The binder, an antibody Fv, covers a patch of helices and adjoining loops on arsenate reductase from Rhodanobacteraceae, where lysines and arginines surround aromatic side chains. A model supplies every structure and binding change described here; none is measured in the lab.

Target sequence: MAEAAVLYGLAGTDACRKACAWLDRFGHAYRFVDTQRERPAPEALKAWAQAAGGWDALADRSGRAWKGLLPQRRNPESDPEWTLLIREHPGVLRQPLAVLADGTLLLGFTGGQYEKRFGKGRATA

Starting binder: VH: EVQLVQSGAEVKKPGDSLKISCKGSGYTFTSYLLGWVRQKPGKGLEWMGIINSGNSDTRYSPSSLGQVSISVDKSISTAYLQWSSLKASDTAMYYCAREGDYTEDSEMGDYYLYWGQGTLVTVSS VL: QSVLTQPPSVSAAPGQKVTISCSGSNSNIDLFGASWYQQLPETAPKLLIYESSKRASGIPDRFSGSKSGTSATLGITGLQTGDEADYYCGTLGDDPKTLVFGTGTKVTVL

Predicted structure:
Amino acid sequence: MAEAAVLYGLAGTDACRKACAWLDRFGHAYRFVDTQRERPAPEALKAWAQAAGGWDALADRSGRAWKGLLPQRRNPESDPEWTLLIREHPGVLRQPLAVLADGTLLLGFTGGQYEKRFGKGRATA
Amino acid sequence: EVQLVQSGAEVKKPGDSLKISCKGSGYTFTSYLLGWVRQKPGKGLEWMGIINSGNSDTRYSPSSLGQVSISVDKSISTAYLQWSSLKASDTAMYYCAREGDYTEDSEMGDYYLYWGQGTLVTVSS
Amino acid sequence: QSVLTQPPSVSAAPGQKVTISCSGSNSNIDLFGASWYQQLPETAPKLLIYESSKRASGIPDRFSGSKSGTSATLGITGLQTGDEADYYCGTLGDDPKTLVFGTGTKVTVL
Repeated sequence: MAEAAVLYGLAGTDACRKACAWLDRFGHAYRFVDTQRERPAPEALKAWAQAAGGWDALADRSGRAWKGLLPQRRNPESDPEWTLLIREHPGVLRQPLAVLADGTLLLGFTGGQYEKRFGKGRATA
Repeated sequence: EVQLVQSGAEVKKPGDSLKISCKGSGYTFTSYLLGWVRQKPGKGLEWMGIINSGNSDTRYSPSSLGQVSISVDKSISTAYLQWSSLKASDTAMYYCAREGDYTEDSEMGDYYLYWGQGTLVTVSS
Repeated sequence: QSVLTQPPSVSAAPGQKVTISCSGSNSNIDLFGASWYQQLPETAPKLLIYESSKRASGIPDRFSGSKSGTSATLGITGLQTGDEADYYCGTLGDDPKTLVFGTGTKVTVL
């Protein structure tokens, strides 16, 4: 079955579990990539940042992972600094990061955003 | 205004077949999950099952599986609960209920916002 | 099958506060939250609280909800005789396409 999305994030977080439960509830095929076990490649992170409108769109500055960073790490000024930060601390990424079949991104989870993008009907391939 | 209007009360004998209905209006019928809930005399609410009105995907509680059938007729915005052979223990009030709406800040839609008025089914010899 | 346990009854005088607990055996309340329903005598249930703490439209603020761990709580302050009813919690079942209701609590106004 063709997957409607690939989701990236830390498997045990509430947002990721809710997103997977939502997709399961409404019958959408997906694949989940645990960023703790498989760190996103720098080129993927750069592509996502570009699609999202910048690195600030990808980062969860309100989360525990961000607040636990050393102060000097909280102001990345380049693509290499951002990719290193997120690969070292995947919890900094807004999660789940969903890459839909058409290439669009969803950042985080709400039932309303998922319903808008996936619908409540089972996807047909 | 969203309304769920159920068919009238039924008095039946053990072994009879029965099909009761729940007509939705004031919303796009095929965009929502619709559940059935029974309440035996003097007892609490018991979830029986749910149907995706758009694609007829269904789930049943363990006690309802194989005992009743849930279906929809999309052309008249109506859901059904059906028995092939009633038992005296099927005596209960039966409610249909529609899930809540999704907004951008919604989590899941794991609640019933609109309820039908109920259909009393009495099965006695 | 998950079971949501509620006390069978609670009672208090008019103007007082009651709380109703809803205890699950798994993390579904913690993860997905809980909903609360009021059933007045011989009427259909009515949604009071969704997503653990959000009041449905038209529900007065003396009804409140919260969750902690695998449990949810409904609070009713300023108890009125019209609040005498059965109250049910609900959450996702073990299958995310399913729902479960709590065992129900009768509120009696003394």

Numbering is sequential along each chain. Each variant is made from the incumbent, the best design so far, and compared with it.

Problem: Predict the consequence of light-chain P96E, in CDR-L3, for target engagement.

Solution: Probably weaker engagement. Pro96 packs against the target's Ala21, while the variant has no reliable pose. A flexible, charged side chain may suit this small nonpolar contact less well than proline's ring.

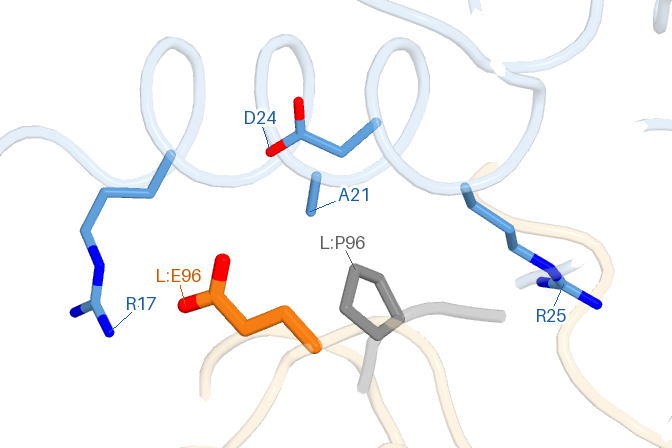
Light-chain P96E with target Arg17, Ala21, Asp24 and Arg25; close-ups show old side chains gray, new ones orange and target residues blue. The close-ups each come from a single predicted structure, whose polar contacts are dashed; the text follows the consensus of the predictions, so the two can differ.

Problem: What is the net effect on binding of light-chain L31E, in CDR-L1?

Solution: A large predicted loss. Leu31 lies against the target's Asp14, Arg17 and Lys18, and the variant cannot be placed confidently. Two positive neighbors might seem to invite glutamate, but their long carbon stems may matter more than their charges.

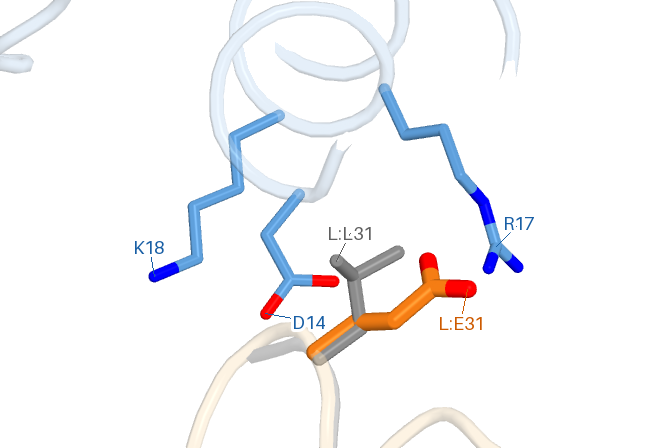
Light-chain L31E, overlaid on the earlier pose, with target Asp14, Arg17 and Lys18.

Problem: Does light-chain L31F gain or lose affinity?

Solution: It is predicted to lose affinity. Leucine's packing on the same three residues gives way to an uncertain pose. Phenylalanine is also nonpolar, so shape probably counts too.

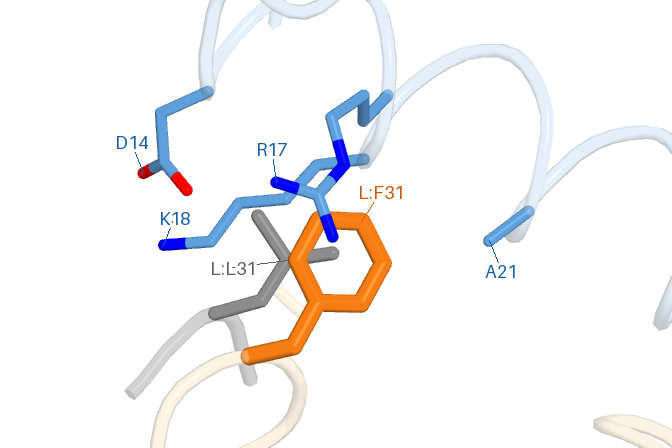
Light-chain L31F with target Asp14, Arg17, Lys18 and Ala21.

Problem: Predict how heavy-chain T103D, in CDR-H3, affects engagement.

Solution: Probably stronger engagement, and this variant becomes the incumbent. Thr103 only grazes the target's Gly112, whereas Asp103 forms a backbone-to-backbone hydrogen bond with it. The carboxylate is not the bonding group, so it may help by adjusting the loop's shape.

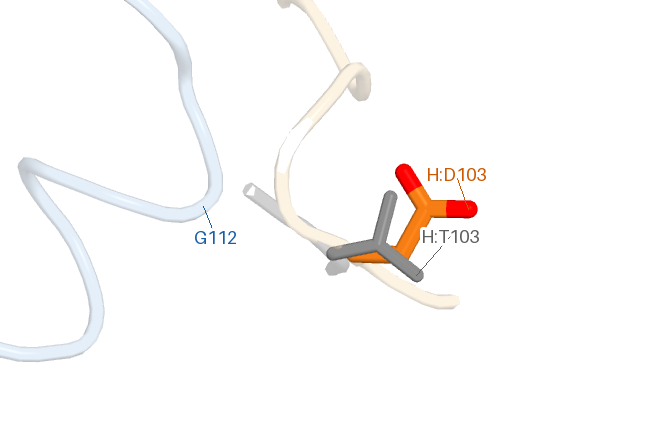
Heavy-chain T103D with target Gly112.

Problem: What is the net effect of light-chain L31A/P96L?

Solution: A large loss in modelled binding. In the incumbent, Leu31 covers the target's Asp14, Arg17 and Lys18, while Pro96 touches Ala21 and hydrogen-bonds through its backbone to Arg25. No dependable pose emerges. Alanine offers less packing surface and leucine lacks proline's rigidity, but their effects cannot be separated.

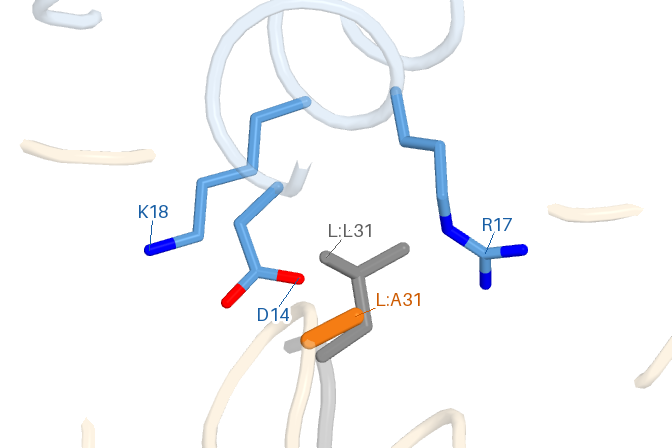
Light-chain L31A with target Asp14, Arg17 and Lys18.

Problem: Does heavy-chain E99M with light-chain P96I gain or lose affinity?

Solution: It loses much of its predicted affinity. Methionine cannot reproduce the salt bridge from Glu99, in CDR-H3, to the target's Lys120, and isoleucine replaces the proline that meets Ala21 and Arg25. The pose is uncertain, and either mutation could be responsible.

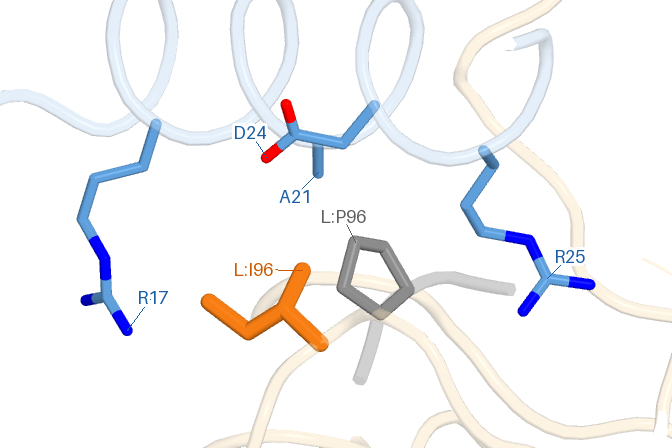
Light-chain P96I with target Arg17, Ala21, Asp24 and Arg25.

Problem: Predict the consequence of heavy-chain G100S with light-chain L31F.

Solution: Probably much weaker engagement, with no trustworthy pose. Gly100, in CDR-H3, only brushes the target's Lys120. L31F already fares poorly alone; serine may add crowding or loop strain, though it is not tested separately.

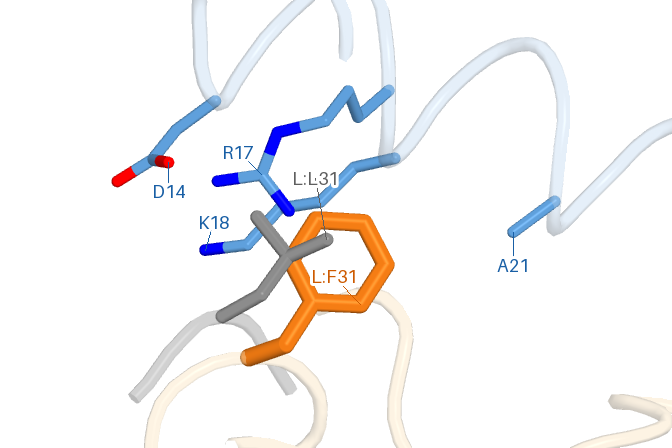
Light-chain L31F with target Asp14, Arg17, Lys18 and Ala21.

Problem: What is the net effect of heavy-chain Y32R/D103A?

Solution: A predicted loss in binding. Tyr32, in CDR-H1, lightly touches the target's Lys120, and Asp103 bonds to Gly112; neither replacement keeps a steady contact. Light-chain Pro96 also loses its bond to Arg25. Arginine may be unwelcome near lysine, or alanine may undo the earlier gain.

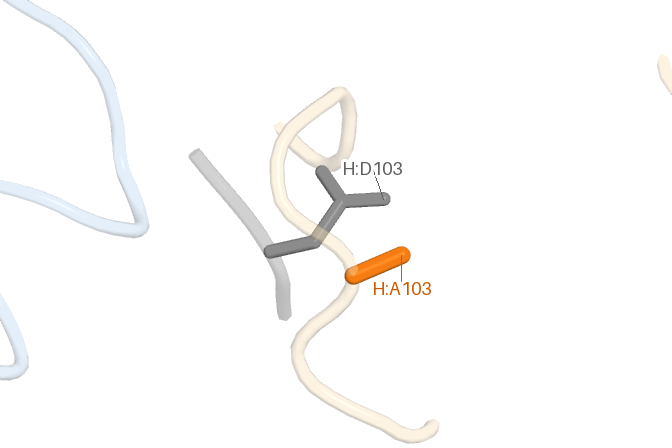
Heavy-chain D103A, with no target residue near enough to draw.

Problem: Does heavy-chain S106N with light-chain L99V gain or lose affinity?

Solution: Neither; predicted affinity is about the same, and the incumbent stays. In CDR-H3, Ser106's backbone bond to the target's Gly111 becomes a glancing contact with Gly111 and Gly112. In CDR-L3, valine drops Leu99's faint contact with Arg25. Heavy-chain Glu104 loses its bond to Thr110, but heavy-chain Tyr102 gains one to Trp22 and Met108 packs on the target's Phe109. These changes may cancel.

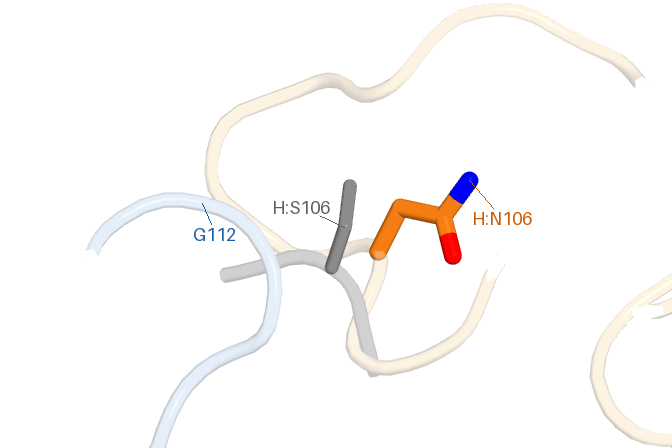
Heavy-chain S106N with target Gly112.

Problem: Predict how light-chain F32S, in CDR-L1, affects engagement.

Solution: Probably much weaker engagement. Phe32 rests on the target's Ala21, and the variant's placement is unresolved. Small, polar serine likely leaves that nonpolar spot uncovered.

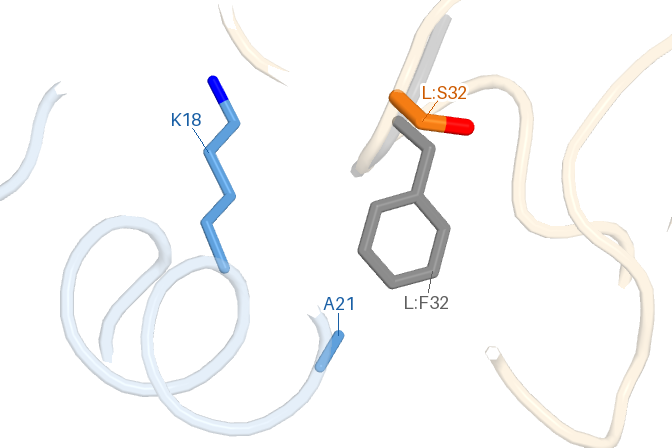
Light-chain F32S with target Lys18 and Ala21.

Problem: What is the net effect of heavy-chain S31G/E99R?

Solution: A large computed loss in binding, without a reliable pose. Both original residues hold the target's Lys120: Ser31, in CDR-H1, by a backbone hydrogen bond and Glu99 by a salt bridge. Reversing the charge plausibly causes repulsion, though glycine's flexibility could contribute.

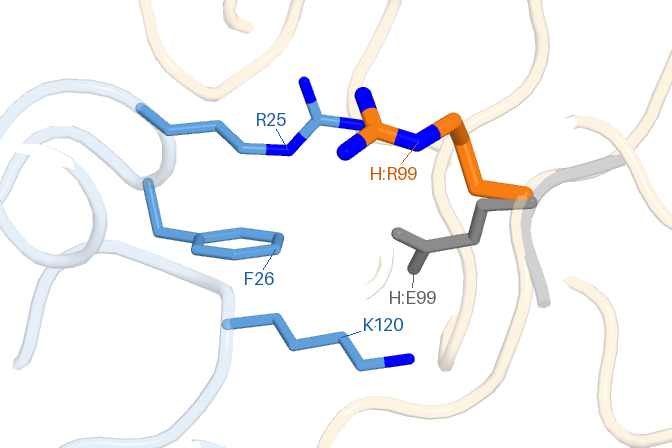
Heavy-chain E99R, overlaid on the earlier pose, with target Arg25, Phe26 and Lys120.

Problem: Does heavy-chain S31N/Y102F gain or lose affinity?

Solution: It gains greatly in predicted affinity and becomes the incumbent, retaining T103D. Asn31 keeps the backbone bond to the target's Lys120. Phe102, in CDR-H3, preserves tyrosine's packing on Trp22, Phe26, Gly111, Glu115 and Lys120, and adds Gly112. Light-chain Leu92 picks up Arg25, while heavy-chain Asp103 loses its bond to Gly112. Shedding the hydroxyl may suit the aromatic surroundings, but neither mutation can be credited alone.

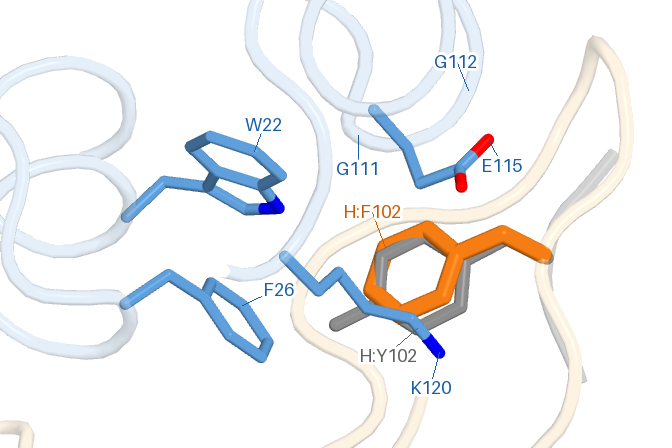
Heavy-chain Y102F with target Trp22, Phe26, Gly111, Gly112, Glu115 and Lys120.

Problem: Predict the consequence of heavy-chain L33G, in CDR-H1.

Solution: Probably much weaker engagement. Leu33 packs against the target's Arg25 and Phe26; glycine makes no lasting contact. Heavy-chain Glu99 also loses Phe26 and light-chain Phe32 loses Lys18, suggesting that leucine helps seat the wider interface.

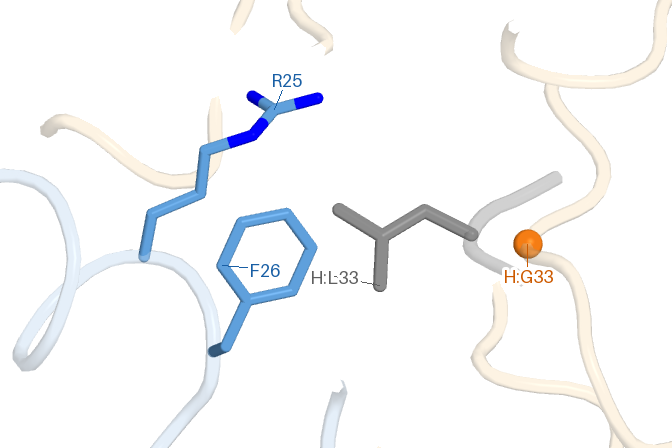
Heavy-chain L33G with target Arg25 and Phe26.

Problem: What is the net effect of heavy-chain N31D/N52S?

Solution: A large predicted loss in binding. Asn31's backbone bond to the target's Lys120 fades to a light touch with aspartate. In CDR-H2, Asn52 bonds to the Lys120 backbone, whereas the shorter serine bonds to that of Gly121. Heavy-chain Leu33 also loses Arg25. Together, the mutations seem to loosen the hold on Lys120.

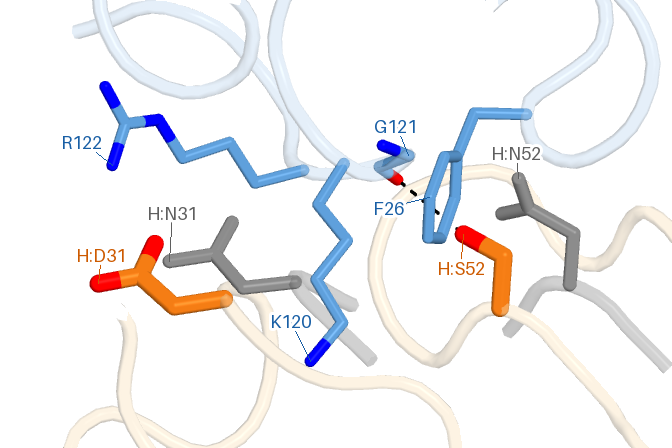
Heavy-chain N31D/N52S with target Phe26, Lys120, Gly121 and Arg122.

Problem: Does light-chain L31E gain or lose affinity in the current incumbent?

Solution: Expected affinity again falls sharply. Leucine's contacts with the target's Asp14, Arg17 and Lys18 give way to an unresolved pose, so the heavy-chain improvements apparently cannot compensate.

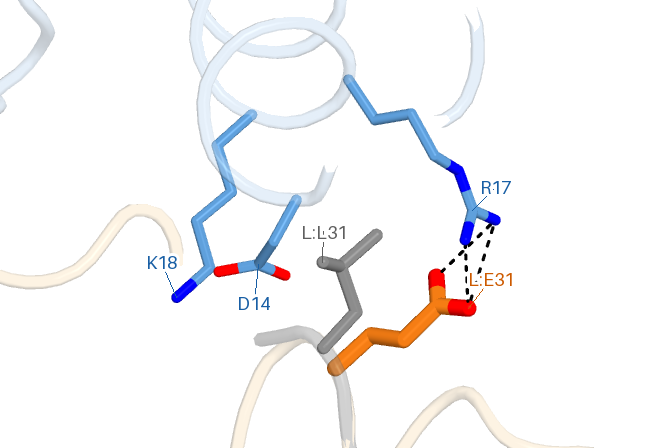
Light-chain L31E with target Asp14, Arg17 and Lys18.

Problem: Predict how heavy-chain L33W with light-chain L31Y affects engagement.

Solution: Probably much weaker engagement, with no confident placement. Bulky rings replace the leucines that pack on the target's Arg25 and Phe26 and on Asp14, Arg17 and Lys18, respectively. Either site may be too tight for them.

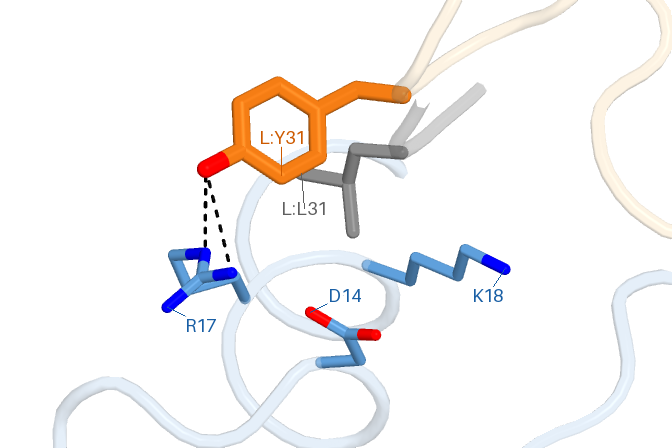
Light-chain L31Y with target Asp14, Arg17 and Lys18.

The best design carries heavy-chain S31N/Y102F/T103D. It is predicted to bind far better than the starting binder, with moderate confidence in its interface.

Final binder: VH: EVQLVQSGAEVKKPGDSLKISCKGSGYTFTNYLLGWVRQKPGKGLEWMGIINSGNSDTRYSPSSLGQVSISVDKSISTAYLQWSSLKASDTAMYYCAREGDFDEDSEMGDYYLYWGQGTLVTVSS VL: QSVLTQPPSVSAAPGQKVTISCSGSNSNIDLFGASWYQQLPETAPKLLIYESSKRASGIPDRFSGSKSGTSATLGITGLQTGDEADYYCGTLGDDPKTLVFGTGTKVTVL

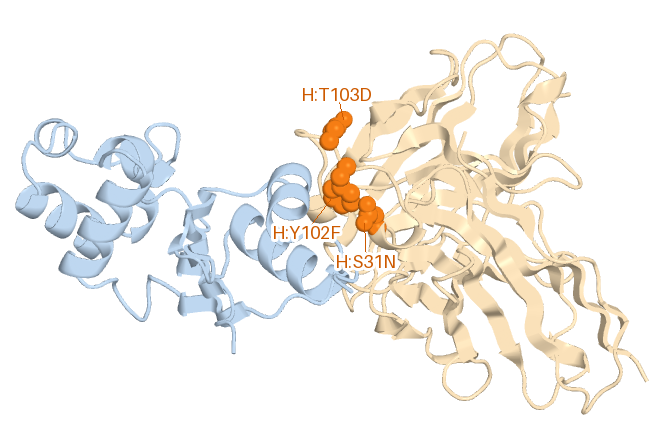
The final complex, with the target pale blue, the binder pale orange and side chains that differ from the start as orange spheres.

For this target, the predictions favor well-fitted nonpolar packing and a polar hold on Lys120. In the heavy chain, that means phenylalanine at 102 against the target's Trp22 and Phe26, leucine at 33 against Arg25 and Phe26, and glutamate at 99 forming salt bridges with Arg25 and Lys120. Asparagines at 31 and 52 hydrogen-bond to Lys120, and aspartate is favored at 103 although its bond does not persist. Heavy-chain Glu107 pairs with the target's Lys18 and Met108 packs on Ala21 and Trp22, but neither is tested.

In the light chain, the predictions favor leucine at 31, phenylalanine at 32 and proline at 96, spread along the target's helix from Asp14 to Arg25. They argue against shrinking these packing residues, swapping the leucines for aromatic rings, removing the negative charge at heavy-chain 99, or replacing a nonpolar contact with glutamate merely because positive residues lie nearby.